The target was RecQ-mediated genome instability protein 2: MSGGKFAQPARKLHAQDILQLQNIGDQWCFREDTFSFSVHLIWAQGKVVSYSQDKNEVTLDDGGFKITVTNCQNIPGGNSWILEGQYVMVVGEIEQVGNTRVVQAIKMADLSTNTVHQSTWKHEVAEIKMLLKQNPSMCR

The starting design was a 66-residue minibinder: REELKKQIREVARKLAGSESSDSPYVIEILIDDDFIVYIYFPDKWSDEQWKLLEKLYELKLKLYEQ

Computed backbone of the complex, before any changes:
Amino acid sequence: MSGGKFAQPARKLHAQDILQLQNIGDQWCFREDTFSFSVHLIWAQGKVVSYSQDKNEVTLDDGGFKITVTNCQNIPGGNSWILEGQYVMVVGEIEQVGNTRVVQAIKMADLSTNTVHQSTWKHEVAEIKMLLKQNPSMCR
Amino acid sequence: REELKKQIREVARKLAGSESSDSPYVIEILIDDDFIVYIYFPDKWSDEQWKLLEKLYELKLKLYEQ
């Protein structure tokens, strides 16, 4: 299994968590007291509050915190479906642009058609943190 | 509680089918208390896959509400 067939799982993180990530060495890490884990891929969810077609950038709101998602034109299937007011998921990578932290999109999907995704999101983020606290080997 | 976890695992396995090597860019892992499934997120999900995903999250919501 160590051969790169399975990369590190995408970390389900709130926008607030993403904004608090620390770059230590050349690795992004979540840190809270004595608990920490590495972050290679981000799984984020939120409401689209703005979409700049000129820049191919989306701003998501999750719990009152906002993150910018870049490179939306490069997601599978393109970005023509993206509209303000949608609830979406994003898988992407953290990028530091000057003093601004953004998520470079790899994949996006519209979750607006069923509210269950919004109802579960808080629990999903909490569940991954609890799992990582119980399994230190997964934190690397 | 254990019956819900069993149903969640069954749905997750159906989603994790060994489909498509032509869209390997996103690797997503579904995690629960004692079972981890690797799911490749396809570029486009079929209607059946979307229904399975919604079922998965409906079951997880029931578990969270207990």
């Amino acid at each position: 299994m160590s051969g790169g067939k399975f990369a590190q799982p995408a970390r389900k993180l709130h926008a607030q968590d993403i904004l608090q990530l620390q770059n230590i060495g050349d690795q992004w890490c979540f840190r809270e007291d004595t608990f920490s884990f590495s972050v290679h891929l981000i799984w984020a969810q939120g409401k689209v509050v703005s979409y700049s077609q000129d820049k191919n950038e989306v701003t998501l709101d999750d719990g009152g915190f906002k993150i910018t998602v870049t490179n939306c034109q490069n997601i599978p299937g393109g970005n023509s479906w993206i509209l303000e007011g949608q609830y979406v998921m994003v898988v992407g990578e953290i990028e530091q642009v000057g003093n601004t932290r953004v998520v470079q999109a790899i994949k996006m999907a519209d979750l607006s058609t069923n509210t269950v995704h919004q109802s579960t999101w808080k629990h999903e983020v909490a569940e991954i943190k609890m799992l990582l606290k119980q399994n230190p080997s997964m934190c690397r | 509680r254990e019956e819900l976890k069993k149903q969640i695992r069954e749905v997750a396995r159906k989603l994790a089918g060994s489909e498509s090597s032509d869209s390997p860019y996103v690797i997503e892992i579904l995690i629960d208390d004692d079972f981890i499934v690797y799911i490749y997120f396809p570029d486009k999900w079929s209607d059946e896959q979307w229904k399975l995903l919604e079922k998965l999250y409906e079951l997880k919501l029931k578990l969270y509400e207990q």

The site had two main parts. One was a helical stretch of the target running from Val116 and Thr120 to the acidic Glu124 and Glu127. The other was a sheet, where the target's hydrophobic Trp43 and Val91 lay near its positively charged Lys107.

Nothing was measured at the bench: all structures and effects on binding were model predictions. Each candidate was made by editing the parent sequence, meaning the best binder up to that point.

## Candidate 1

The binder received tyrosine in place of Phe41, a loop residue against the target's Met89 and Lys107. Its second helix took leucine in place of Tyr57 and lysine in place of Glu58, both against target Val116. Computed binding was about unaltered, and the parent sequence stayed. Leu57 lost tyrosine's contacts with target Thr120 and Glu124, a loss perhaps offset by a new backbone hydrogen bond from binder Val26 to target Ala10.

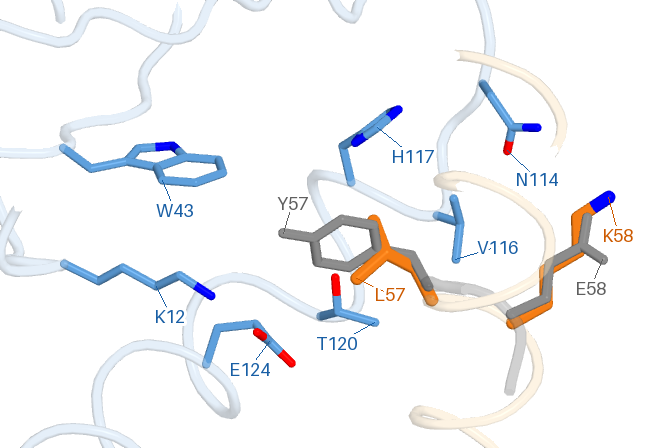
Leu57 and Lys58 near target Val116 and His117, with old side chains gray, new ones orange and target residues blue. Each close-up shows one of several predicted models, with close polar atoms joined by dashes; the discussion ignores those that don't recur across predictions.

## Candidate 2

Isoleucine went in place of Pro42, whose loop backbone bonded to target Lys107, and aspartate in place of Glu58, beside target Val116. The predicted interaction lost much of its strength, and the binder could not be placed reliably. Proline's rigidity may have shaped the loop.

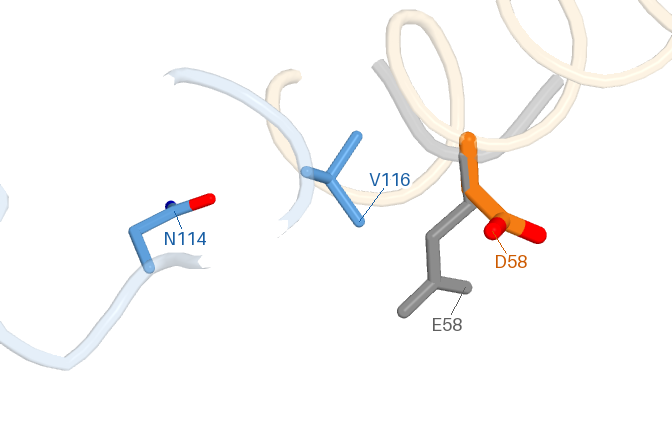
Aspartate in place of Glu58, near target Asn114 and Val116.

## Candidate 3

The first strand took serine in place of Val26 and alanine in place of Glu28, neither in steady contact with the target. Tyrosine went in place of Trp45, a loop residue grazing target Lys107. This binder was predicted to grip far worse, with no dependable placement. Those sparse contacts did not explain the drop.

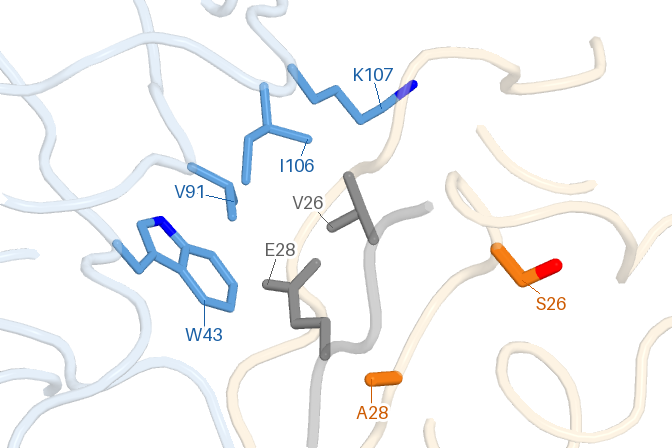
Ser26 and Ala28 overlaid on the parent pose, with target Trp43, Val91 and Lys107.

## Candidate 4

Near target Lys107, tyrosine went in place of Phe41 and phenylalanine in place of Asp43. The second helix took serine in place of Tyr57, which lay along the target helix, and asparagine in place of Lys60, which formed salt bridges with target Glu124 and Glu127. The variant was modelled as binding far worse, in no clear orientation. Lost packing and charge pairing were plausible causes.

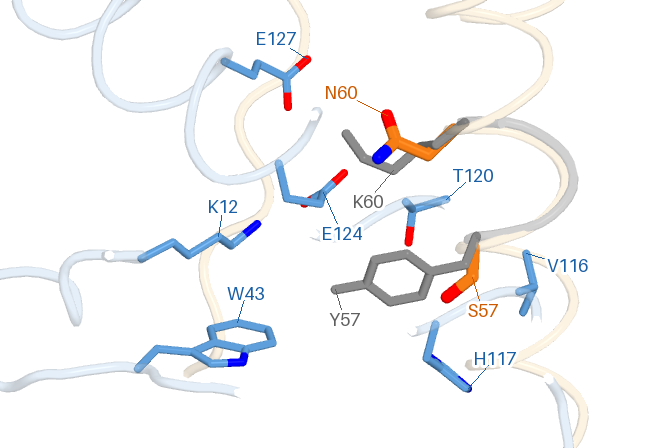
Ser57 and Asn60 overlaid on the parent pose, near target Thr120, Glu124 and Glu127.

## Candidate 5

Serine in place of Val26, which lacked a steady partner, came with methionine in place of Tyr57, which touched target Val116, His117, Thr120 and Glu124. Predicted affinity rose, and this became the parent sequence. Met57 kept all those contacts except His117, while Ser26 bonded backbone to backbone with target Ala10. Flexible, nonpolar methionine may have fitted the helix better, though neither edit was tested alone.

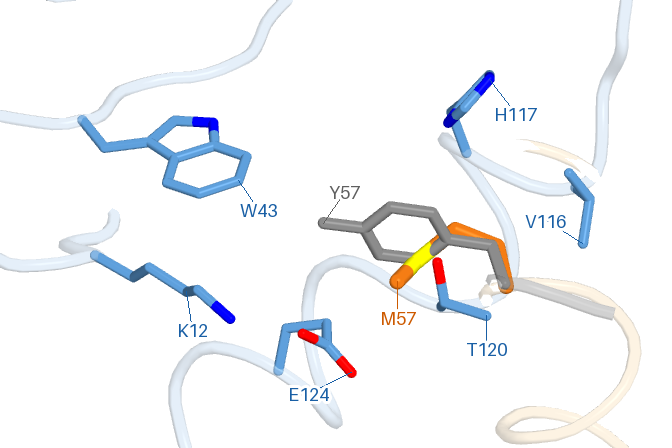
Methionine in place of Tyr57, near target Val116, Thr120 and Glu124.

## Candidate 6

Arginine went in place of Tyr25, a loop residue against target Leu41 and Ile106, and tyrosine in place of Ile29, an unengaged strand residue. Phenylalanine went in place of Tyr64, which hydrogen-bonded from the second helix to target Glu124 and Glu127. Computed binding was far weaker and the pose uncertain. Phenylalanine lacks tyrosine's hydroxyl, which probably contributed.

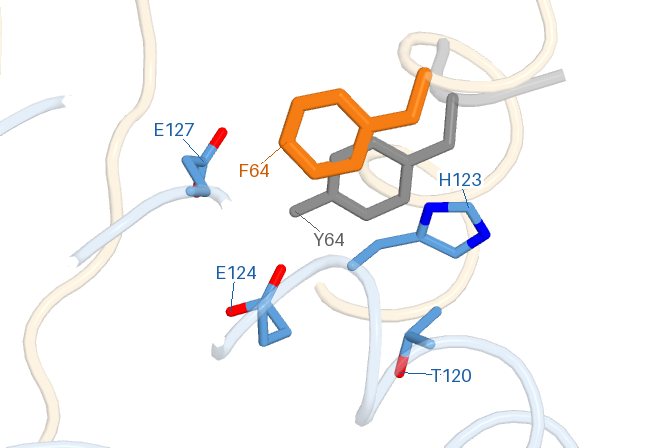
Phe64 overlaid on the parent pose, near target His123, Glu124 and Glu127.

## Candidate 7

Histidine in place of Lys60 and serine in place of Tyr64 changed two partners of the target's Glu124 and Glu127. The modelled interaction weakened greatly, leaving no trustworthy pose. Histidine is mostly uncharged and serine is short, so they likely served those acids poorly.

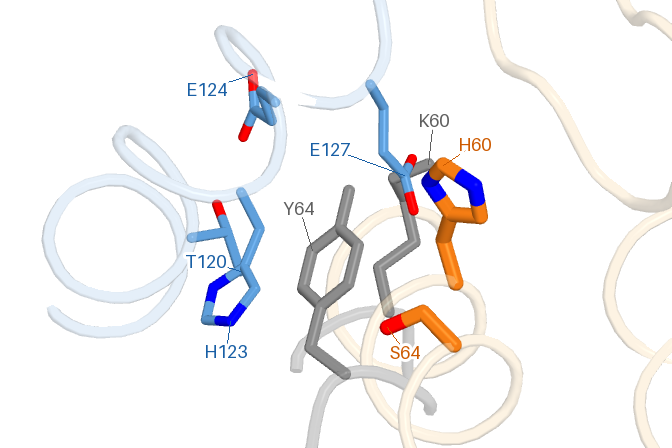
His60 and Ser64, near target Glu124 and Glu127.

## Candidate 8

Tyrosine went in place of Pro42, now just brushing target Lys107, and phenylalanine in place of Leu61, a helix residue against target Ser119 and Thr120. The predicted grip was far worse, with no settled arrangement. A looser loop or crowding between the helices could have been responsible.

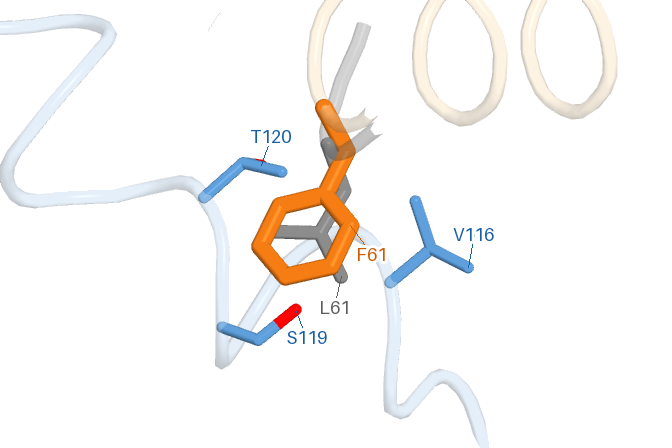
Phenylalanine in place of Leu61, near target Val116, Ser119 and Thr120.

## Candidate 9

The edits were asparagine in place of Tyr25, which rested on target Leu41 and Ile106, and glutamine in place of Tyr40, a second-strand residue now without a steady partner. The variant was predicted to bind far worse, its position unresolved. Removing the rings may have cost packing at the interface or within the binder.

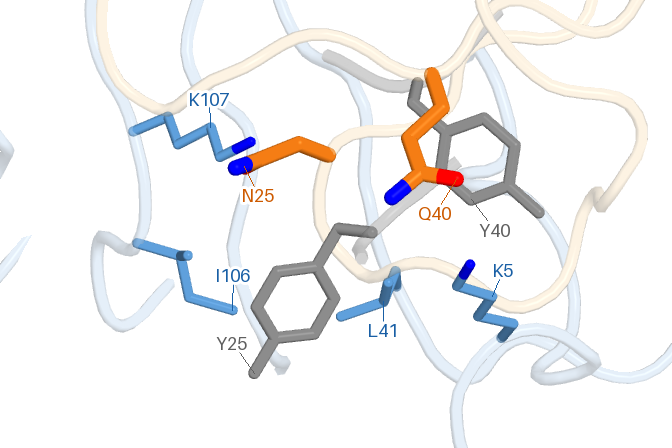
Asn25 and Gln40 overlaid on the parent pose, with target Leu41, Ile106 and Lys107.

## Candidate 10

The second helix took asparagine in place of Met57, valine in place of Glu58, glutamine in place of Leu61 and histidine in place of Tyr64. The old residues lined the target helix from Val116 to Glu127. Computed affinity fell steeply, and no reliable complex emerged. Making the nonpolar positions 57 and 61 polar probably hurt.

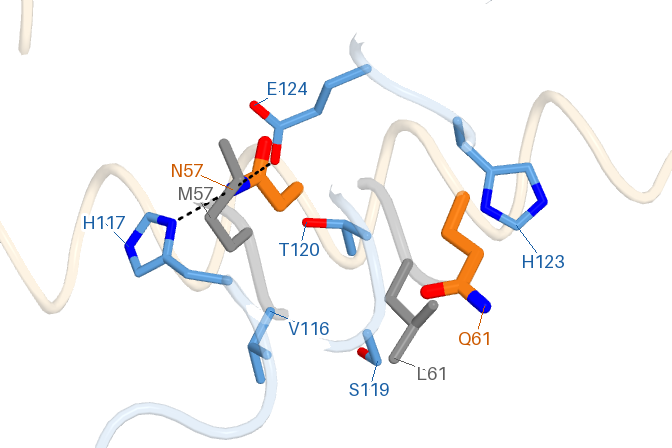
Asn57 and Gln61, near target Val116, Ser119 and Thr120.

## Candidate 11

Tryptophan went in place of both Ser26, backbone-bonded to target Ala10, and Asp43, salt-bridged to target Lys107. Predicted binding was essentially unchanged, so neither edit was kept. Binder Trp26 retained the backbone bond and touched target Pro9, while position 43 traded its salt bridge for a backbone bond. Reliance on backbone atoms may explain the tolerance.

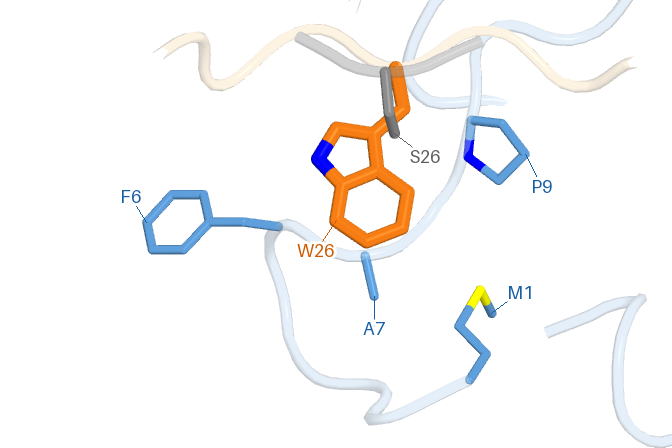
Tryptophan in place of Ser26, near target Phe6 and Pro9.

## Candidate 12

The first strand took proline in place of Leu30, against target Glu127 and Leu131, and valine in place of Ile31, which grazed that glutamate. The second took lysine in place of both Asp34, which had no steady contact, and Tyr38, against target Pro9. The computed interaction was far weaker, with no convincing pose. Proline cannot donate a backbone hydrogen bond and may have disrupted the sheet.

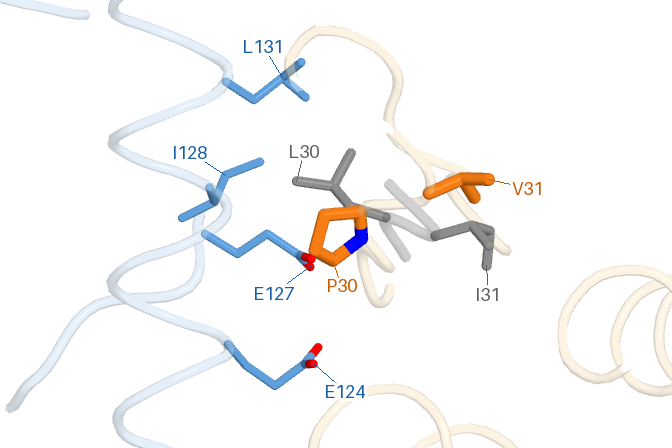
Pro30 and Val31 overlaid on the parent pose, near target Glu127 and Leu131.

## Candidate 13

Glutamate went in place of Tyr25, against target Leu41 and Ile106, and isoleucine in place of Phe41, against target Met89 and Lys107. Valine in place of Glu19 and lysine in place of Asp34 changed positions without steady contacts. This binder was predicted to grip better, and all four edits entered the parent sequence.

Glu25 formed a salt bridge with target Lys107 while lying against its Leu41 and Val91. Binder Ile41 met target Trp43 and Val91, keeping the backbone bond to Lys107. Matching a hydrophobic patch and the charge beside it likely helped, though the edits were not separated.

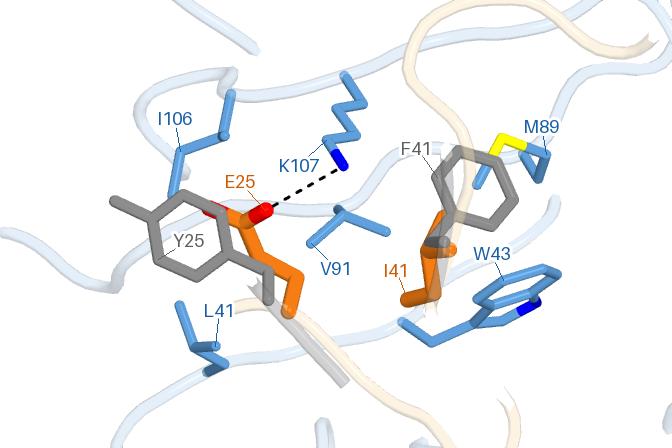
Glu25 and Ile41, near target Trp43, Val91 and Lys107.

## Candidate 14

Arginine went in place of both Leu53, against target His117, and Met57, against target Val116, Thr120 and Glu124. The variant bound far worse in the prediction. Arg57 hydrogen-bonded to target Gln45 and Thr120 but sat near the target's positive Lys12. The binder shifted, and Glu25 lost its packing and salt bridge. Repulsion and displacement apparently outweighed the new bonds.

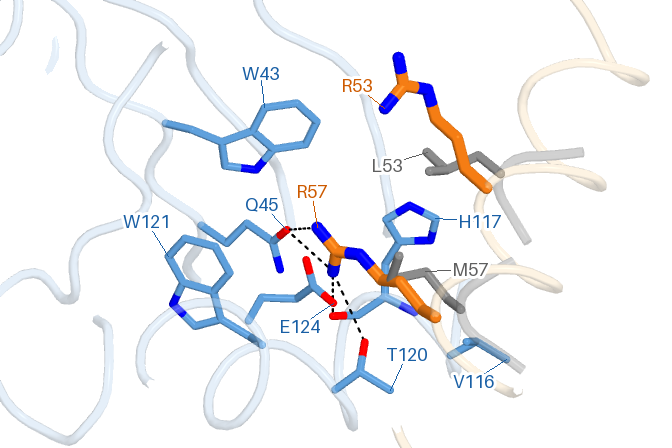
Arg53 and Arg57, near target Gln45, His117 and Thr120.

## Candidate 15

Valine went in place of Leu30, which touched target Glu127. Alongside came valine in place of Ile31 and glycine in place of Asp33, neither previously in steady contact. Predicted affinity rose, and the edits were carried forward.

Val30 touched target Glu127 and Leu131, Val31 and Gly33 skimmed that helix, and the backbone of binder Asp32 bonded to Glu127, although binder Ile27 and Ile36 lost contacts. Small, uncharged glycine may have let the loop settle near the acid.

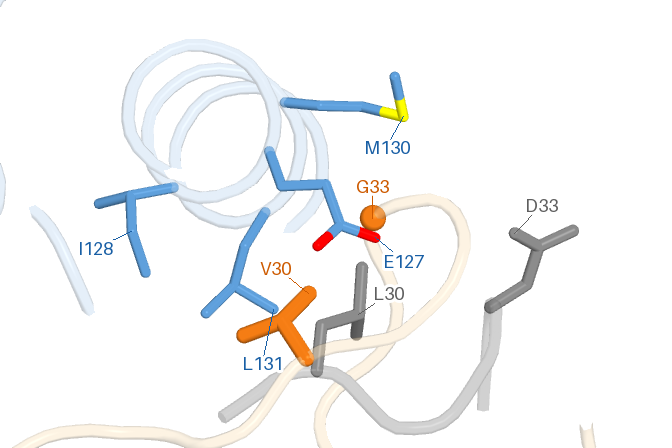
Val30 and Gly33, near target Glu127, Met130 and Leu131.

## Candidate 16

Two loop positions changed: leucine in place of Ser23, hydrogen-bonded to target Lys107, and tyrosine in place of Trp45, which grazed target Trp43 and Ala109. Computed binding was far weaker. Neither new residue held a target contact, and binder Asp32 lost its backbone bond. Losing serine's hydroxyl probably mattered, and the tryptophan may have supported its loop.

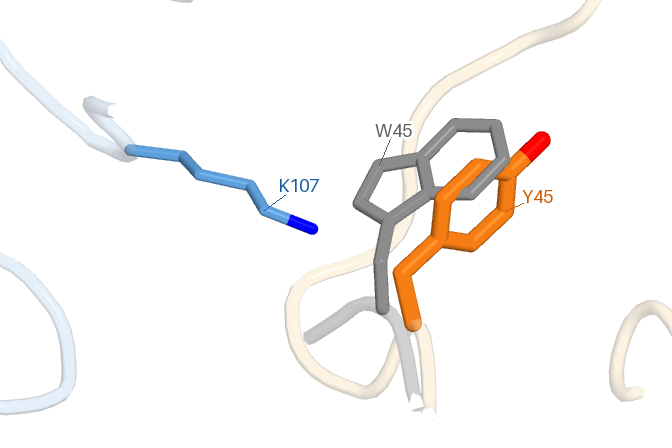
Tyrosine in place of Trp45 near target Lys107, with the parent binder overlaid on the new pose.

## What the target wanted

Candidate 15 was the best design, with far better predicted binding than the start: REELKKQIREVARKLAGSVSSDSPESIEIVVDGKFIVYIYIPDKWSDEQWKLLEKLMELKLKLYEQ

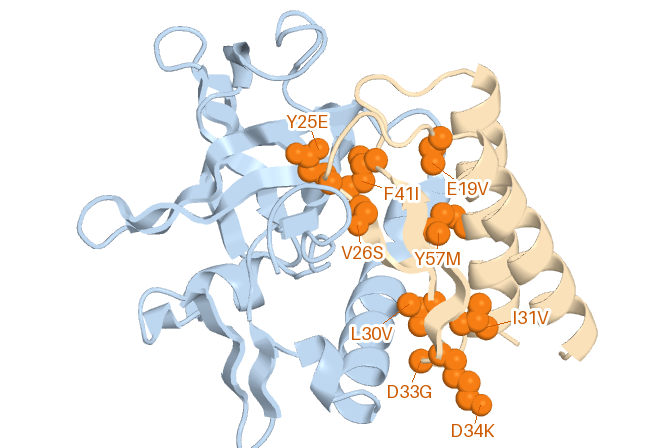
The final complex, with the target pale blue, the binder pale orange and side chains that differ from the start as orange spheres.

Along the target helix, the predictions favored nonpolar side chains at binder positions 53, 57 and 61, with Lys60 and Tyr64 meeting the target's Glu124 and Glu127. Compact Val30 and Gly33 suited the region around target Leu131.

At the target's sheet, they favored Ile41 on the hydrophobic patch, with Ser23 and Glu25 as polar partners for target Lys107. Binder positions 26 and 43 could bond through their backbones and tolerated tryptophan.

Because edits came in groups, the warnings are inferences. The predictions argued against arginine or small polar residues on the binder helix's nonpolar face, proline in its first strand, replacing Pro42 or Trp45, and removing the charge at position 60 or the tyrosine at position 64.